# An antibody against a bacterial N-acetyltransferase domain

The target is a bacterial protein containing an N-acetyltransferase domain. The site spans two helices, nearby strands and their adjoining loops.

Target sequence: MNHILPLRDYIDQIHNGKGYATAAVSLCLKKAFNEIGLHRVEAGVMPRNLPSIRVLEKVGFRHEGLAKTYLKINGTWEDHKIFAITAE

Starting antibody Fv: VH: QVQLQQSGAELVRPGTSVKISCKASGYSFTYNLLGWVKQRPGHGLEWIGDITPYSGDTNYNEKFKGKATLTADTSSSTAYMQLSSLTSEDSAVYFCATTRILKTYWGQGTTLTVSS VL: DIQMTQSSSSFSVSLGDRTTITCKASEDVNNDLAWFQQKPGNAPRLLISGGSILQTGVPSRFSGSGSGKDYTLSITSLQTEDVATYYCQQIFSDSFTFGGGTKLEIK

The predicted pose of the binder on its target:
Amino acid sequence: MNHILPLRDYIDQIHNGKGYATAAVSLCLKKAFNEIGLHRVEAGVMPRNLPSIRVLEKVGFRHEGLAKTYLKINGTWEDHKIFAITAE
Amino acid sequence: QVQLQQSGAELVRPGTSVKISCKASGYSFTYNLLGWVKQRPGHGLEWIGDITPYSGDTNYNEKFKGKATLTADTSSSTAYMQLSSLTSEDSAVYFCATTRILKTYWGQGTTLTVSS
Amino acid sequence: DIQMTQSSSSFSVSLGDRTTITCKASEDVNNDLAWFQQKPGNAPRLLISGGSILQTGVPSRFSGSGSGKDYTLSITSLQTEDVATYYCQQIFSDSFTFGGGTKLEIK
């Protein structure tokens, strides 16, 4: 866990912003891997959040599974697709 | 370490179909987006579409809907593009490409010649 | 589909000069824009992602700038190995359209 960054709050900011921030996720990964030295970055995204899923795909995240009832959002426990990318 | 190895050059007649392959190694093919690009002689690059091999989900450039069909075989780590109803305008070099950790990797290209 | 326009199809420039290549999108692409270099017989090479993010191994004489619909690739102190065709590409939409390309030649 010490080498893993949960990108969830950042992806939620992308969803709440004016547009998709593929460039911003890319910068975050560059910092995470090159400056901080993390090995792995994870993101959980609700399946219906197609714009965020597309951003993760464009950056090169891999889909690793479905986490059932992963987080409570607006009073409802929501499934999340789990994505990850690892340092080379 | 990431490699995309495309099938060899094709010489085909108009009106036929062709299937070009792109075999991936050195990364998780199943869970990563793979795209296709056309380049005609003396012309620029054209994005054809992409596929997510895990789900089979595709996105196409509108120009290539009905012309190109993208598929993937996760068991062999191979993506395919079928081009149908070939004309001389389909004569081009075709590349597959993927992005991993802020780097883009390209296949070597497959030259297609459609000649009567 | 979003149209990407590179207004010049070719430039002739002198070694050591600064040059710029422009790319205009038909819609705001929110910096989801990449620049590629391609030499004859080779696959394209990614230079700049996210409008301005220089890729590892790309010389620092390359830089990208712009926002919204208008983007620029700059090359300072042009070298002989920079003779190539340069393409912009947007990845904001689901159809990742390229510009028409700009060929750089040496005077």

Nothing here is measured in a lab: every structure is computed, and each effect is called from the predicted interface. H: and L: mark the antibody's heavy and light chains, numbered sequentially along each, and residues without a prefix belong to the target. Each trial edits the baseline, the best design so far.

## The heavy-chain face

Q: In trial 1, H:Y31 in CDR-H1 rests against R62 and H63. What is the expected affinity change for H:Y31F?

A: None to speak of, so the baseline stays. Phenylalanine keeps both contacts, suggesting that the tyrosine hydroxyl contributes little.

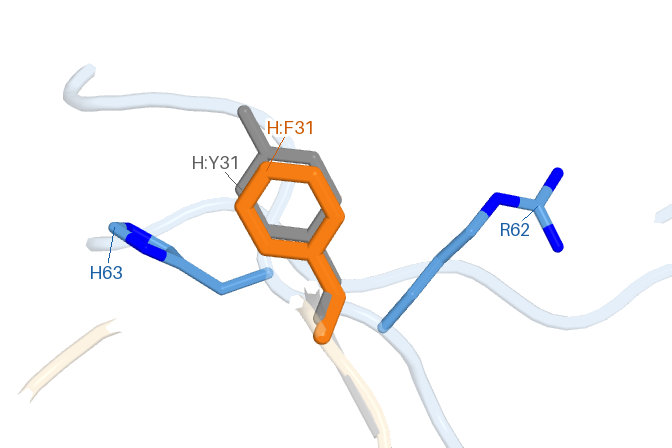
H:Y31F beside R62 and H63, with the old side chain gray, the new one orange and target residues blue. Here and below, any dashes link polar atoms that lie close in one sampled model; a bond that most other predictions lack is treated as absent in the text.

Q: Trial 2 changes H:N59 in CDR-H2, which touches R54, and H:I101 in CDR-H3, which touches I85, A87 and E88. Is complex formation predicted to be favoured or disfavoured by H:N59Y+H:I101Y?

A: Favoured, and both edits enter the baseline. H:Y59 still meets R54, while H:Y101 lies against L29, F33 and I85, and H:L102 leaves K30. An aromatic ring plausibly suits that hydrophobic patch, though neither edit is tested alone.

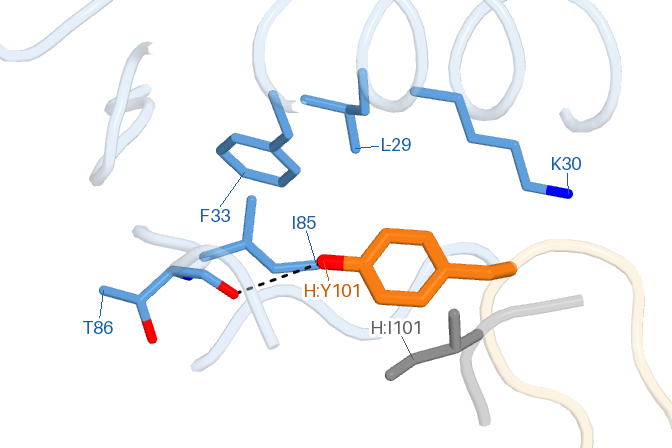
H:I101Y near L29, F33 and I85, with the old binder laid onto the new pose.

Q: Trial 3 alters H:Y54 in CDR-H2, next to H63, and H:Y101, on the hydrophobic patch. True or false: H:Y54V+H:Y101W weakens predicted binding.

A: False; it barely shifts, and neither edit is kept. Valine makes no lasting contact, while tryptophan holds the patch and adds K30. Both changes may be minor, or they may cancel.

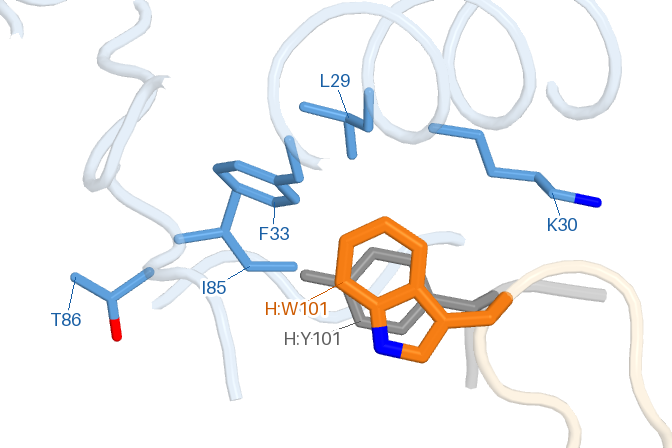
H:Y101W with L29, K30, F33 and I85.

Q: For trial 4, H:Y31 touches R62, and H:K103 in CDR-H3 has no consistent target contact. How should H:Y31F+H:K103R rank against the baseline in predicted binding?

A: Level with it, so nothing carries forward. Phenylalanine meets R62 and H63, and arginine finds no regular partner. Both swaps conserve the chemistry, which probably explains the tie.

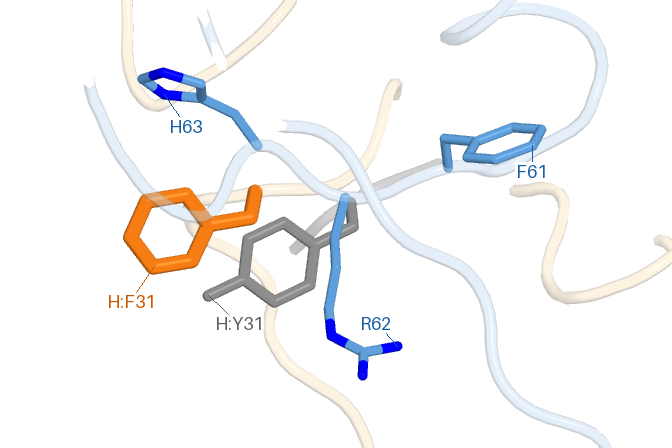
H:Y31F alongside F61, R62 and H63.

Q: In trial 5, H:Y31 lies against R62, and H:D57 in CDR-H2 sits near the like-charged E57. Would H:Y31L+H:D57K be a gain or a loss for predicted binding?

A: A loss, and both are dropped. Reversing the charge sounds helpful, but the variant has no reliable modelled pose, so contacts cannot explain the result or single out an edit.

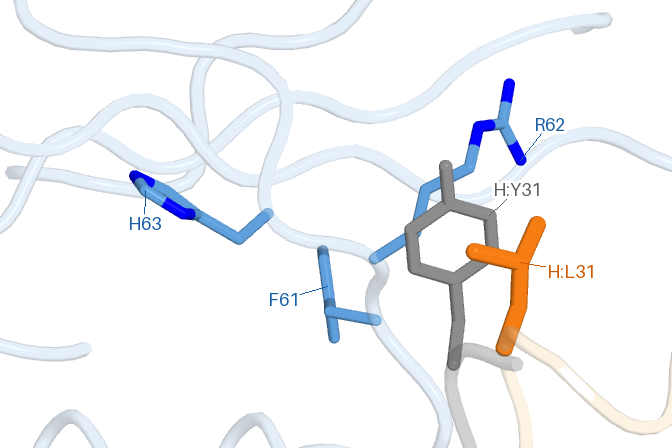
H:Y31L near F61, R62 and H63.

## The light chain and the helix at A23

Q: Trial 6 takes L:G50 in CDR-L2, which grazes A23, and L:F92 in CDR-L3, which touches G19 and hydrogen-bonds to K58 through its own backbone. Quick check on L:G50A+L:F92H: predicted gain, loss or wash?

A: Gain, and both join the baseline. Alanine settles against A23, perhaps filling a small gap, and histidine preserves the old contacts. L:N30 reaches Y20 and H:Y101 adds backbone-directed hydrogen bonds to L29 and V59, while L:D32 loses one to T22. The credit cannot be divided between the edits.

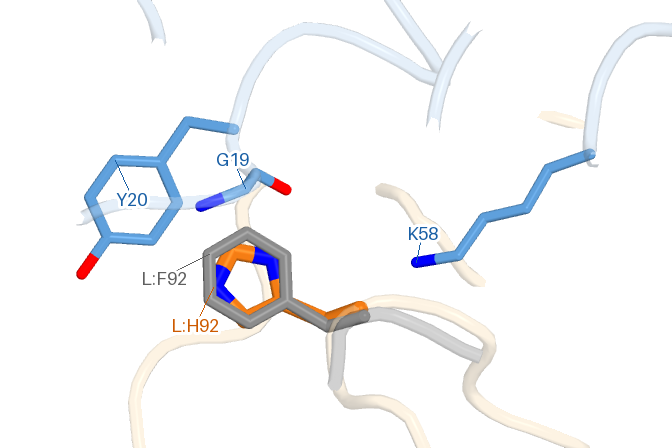
L:F92H with G19, Y20 and K58.

Q: Trial 7 concerns CDR-L1, where L:N31 brushes A23 and L:D32 touches T22 while hydrogen-bonding to the A23 backbone. What affinity change is expected from L:N31F+L:D32L?

A: A large decrease; the baseline stands. No dependable pose emerges, so any explanation is tentative. Leucine cannot replace aspartate's side-chain hydrogen bond, and phenylalanine may crowd the helix.

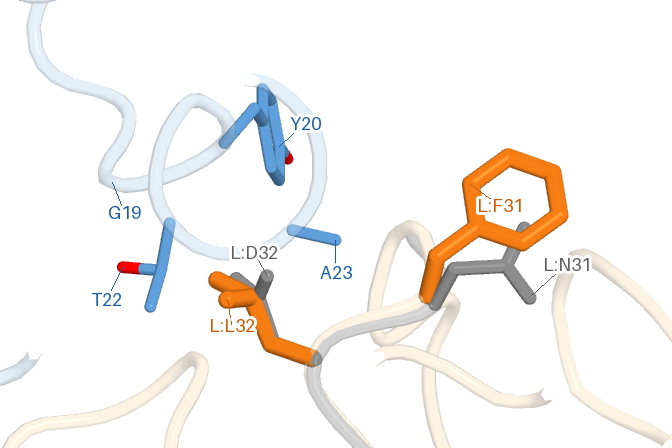
L:N31F+L:D32L near T22 and A23, with the variant laid onto the earlier pose.

Q: In trial 8, H:Y59 contacts R54, and L:N30 in CDR-L1 contacts Y20. Does the model favour or disfavour complex formation with H:Y59N+L:N30G?

A: Neither, and the edits are set aside. Asparagine still reaches R54, while glycine only skims A21 and A23. This reversion hints that H:I101Y mattered more in trial 2, though the accompanying edit clouds the comparison.

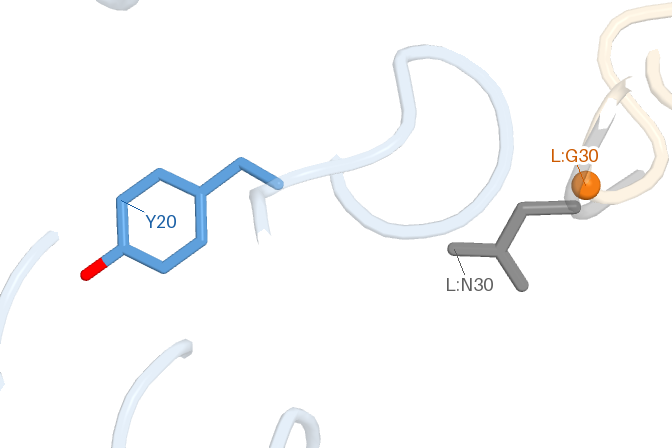
L:N30G beside Y20.

## Around E57 and R62

Q: Trial 9 involves H:T52 in CDR-H2, which touches and hydrogen-bonds to E57, and L:A50, against A23. True or false: H:T52K+L:A50I is predicted to be a weaker binder.

A: True, so neither is adopted. Lysine forms a salt bridge with E57, isoleucine touches A23 and S26, and H:L102 regains K30. Despite these added contacts, either larger side chain may fit less comfortably.

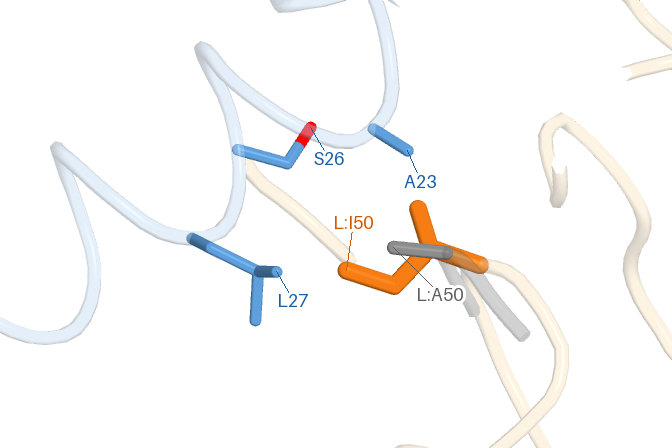
L:A50I with A23, S26 and L27.

Q: Trial 10 starts from H:T52, bonded to E57, and H:Y59, against R54. Where should H:T52R+H:Y59Q rank against the baseline in predicted binding?

A: Below it, and both are discarded. Arginine pairs with E57 but approaches the positive R54; glutamine scarcely reaches R54, and L:N30 loses Y20. Both long, basic replacements for H:T52 appear in poorer designs, suggesting that a short polar residue fits better, although neither comes alone.

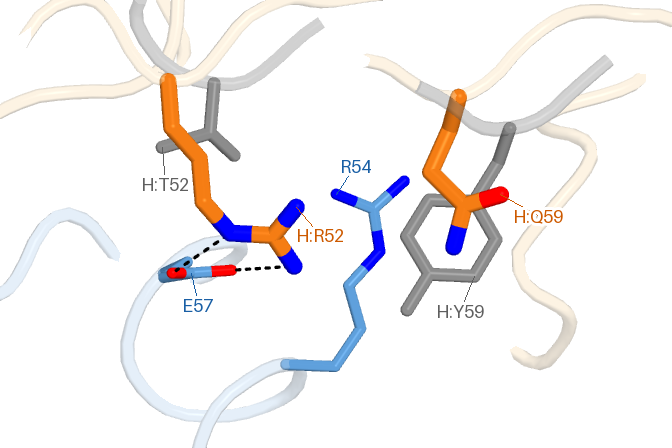
H:T52R+H:Y59Q beside R54 and E57.

Q: In trial 11, H:Y31 contacts R62 and H63. Would H:Y31D be a predicted gain or loss for binding?

A: A large gain, and it becomes the baseline. Aspartate keeps R62 but not H63. H:N32 gains a hydrogen bond to the G60 backbone, while H:Y101 loses its bond to V59. A small, negative side chain may complement R62 and let the loop settle, though no salt bridge is modelled. Phenylalanine and leucine offer no such charge.

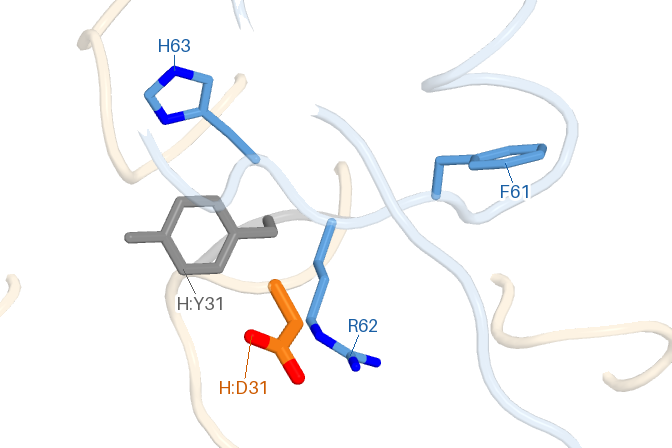
H:Y31D with F61, R62 and H63.

## The R54 helix and its surroundings

Q: Trial 12 changes L:N30, now just brushing G19 and A23, and L:D94 in CDR-L3, which holds R54 by a salt bridge and a backbone hydrogen bond. Is L:N30F+L:D94W a predicted gain, loss or wash?

A: Wash, leaving the baseline unchanged. Phenylalanine hardly engages. Tryptophan keeps the backbone bond and lies against L50, P51 and R54, perhaps offsetting the lost salt bridge. L:I91 also lets go of T22, and L:S93 of K58.

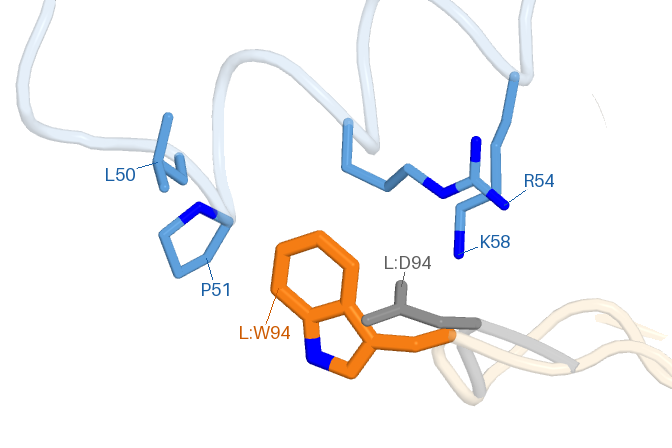
L:D94W with L50, P51, R54 and K58.

Q: In trial 13, H:D50 in CDR-H2 forms a salt bridge with R54, and H:Y101 covers L29, F33 and I85. What is the expected affinity change for H:D50S+H:Y101D?

A: Next to none, so neither is retained. Serine only grazes R54, but H:D101 forms a salt bridge with R62, touches I85 and hydrogen-bonds to the G60 and T86 backbones. CDR-H1 gains bonds to F61 and H63, while CDR-L3 loses bonds to R54 and K58. A different polar network seems to compensate for the lost contacts.

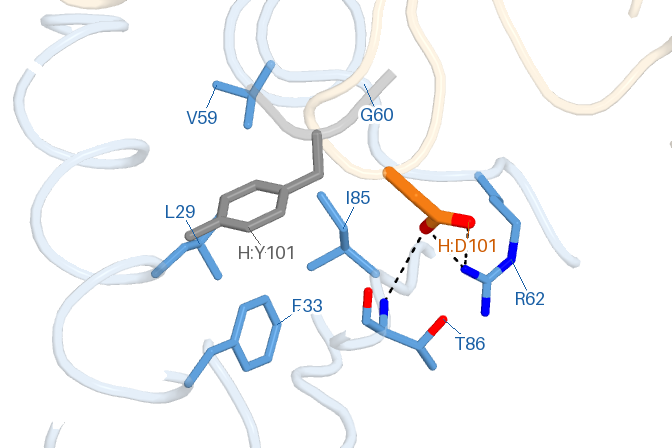
H:Y101D among L29, F33, G60, R62, I85 and T86.

Q: Trial 14 alters H:N32 in CDR-H1, bonded to the G60 backbone, and H:Y54, against H63. Is modelled complex formation favoured or disfavoured by H:N32H+H:Y54N?

A: Disfavoured, and the pair is dropped. Histidine makes only glancing contact with G60, F61 and R62. H:N54 hydrogen-bonds to H63, and H:R100 pairs with E88. Since H:Y54V was tolerated earlier, the lost G60 bond is the likelier cause, though unproven.

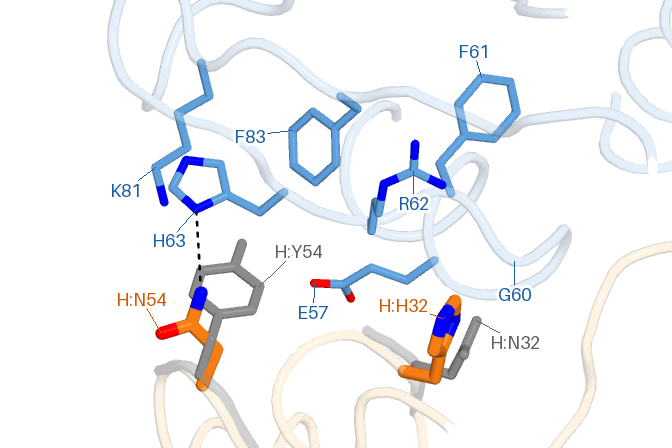
H:N32H+H:Y54N near G60, F61, R62 and H63.

Q: For trial 15, H:Y54 rests on H63, and L:F96 in CDR-L3 rests on R54 and K58. True or false: H:Y54E+L:F96Y lowers predicted affinity.

A: False; it hardly moves, and the baseline stays. Glutamate hydrogen-bonds to H63, and tyrosine keeps only K58. L:D94 gains a salt bridge to K58 but loses its backbone bond to R54, while L:N30 meets A21. These exchanges appear to balance.

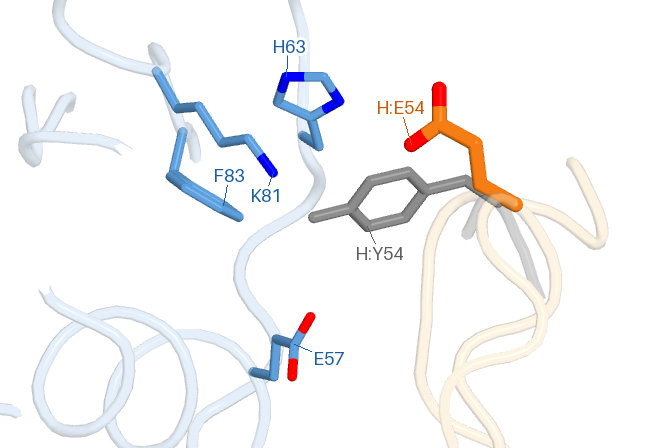
H:Y54E with E57, H63, K81 and F83.

Q: In trial 16, H:Y59 touches R54, and L:D32 touches T22 and bonds to the A23 backbone. How should H:Y59I+L:D32W rank against the baseline in predicted binding?

A: Far below it, so neither is kept. Isoleucine still meets R54. Tryptophan bonds to the G19 backbone and contacts A21, T22, V55 and K58, but the A23 bond disappears, as do the bonds from H:T52 to E57 and L:S93 to K58. Its bulk may displace the neighbouring loops. Both trials replacing L:D32 fare much worse, which implicates that position without isolating it.

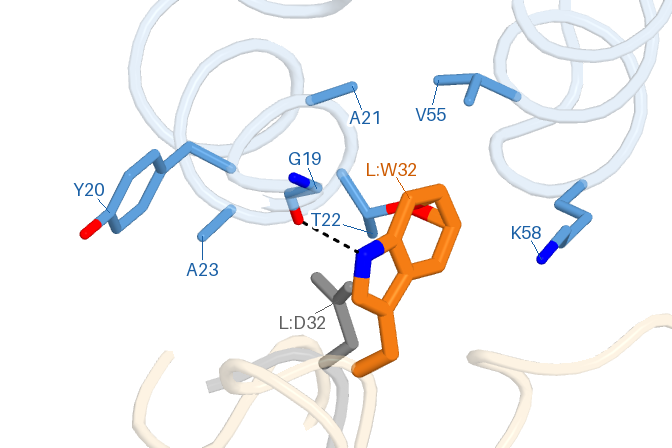
L:D32W among G19, A21, T22, A23, V55 and K58.

## The whole interface

The best design comes from trial 11 and carries H:Y31D+H:N59Y+H:I101Y+L:G50A+L:F92H. Its predicted binding is far better than the start's, with moderate confidence in the modelled interface.

Final sequence: VH: QVQLQQSGAELVRPGTSVKISCKASGYSFTDNLLGWVKQRPGHGLEWIGDITPYSGDTYYNEKFKGKATLTADTSSSTAYMQLSSLTSEDSAVYFCATTRYLKTYWGQGTTLTVSS VL: DIQMTQSSSSFSVSLGDRTTITCKASEDVNNDLAWFQQKPGNAPRLLISAGSILQTGVPSRFSGSGSGKDYTLSITSLQTEDVATYYCQQIHSDSFTFGGGTKLEIK

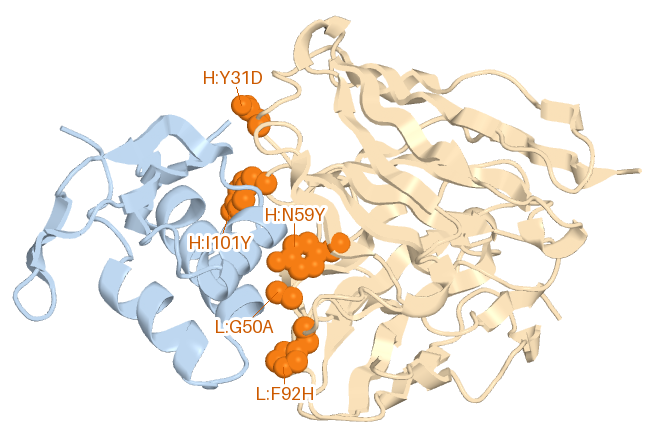
The final complex, with the target pale blue, the binder pale orange and side chains that differ from the start as orange spheres.

The predictions favour small polar residues at close contacts. The clearest case is aspartate at H:31 beside R62, the only improvement traced to a single edit. Paired edits also support keeping aspartate at L:32 against T22 and A23, asparagine at H:32 for the G60 backbone, and threonine at H:52 for E57.

Tyrosine at H:101 suits L29, F33 and I85, although tryptophan or an aspartate reaching R62 can give comparable predictions. Alanine at L:50 suits A23. CDR-L3 holds K58 through backbone bonds from L:I91, L:H92 and L:S93. H:D50 and L:D94 pair with R54, yet each can be replaced in a design that stays level. Positions L:30, H:54 and H:59 appear to allow some variety.

The predictions argue against large hydrophobic side chains at L:32 and long basic ones at H:52, and more tentatively against histidine at H:32 or extra bulk at L:50. On this target, added contacts or a new salt bridge do not by themselves mean stronger predicted binding.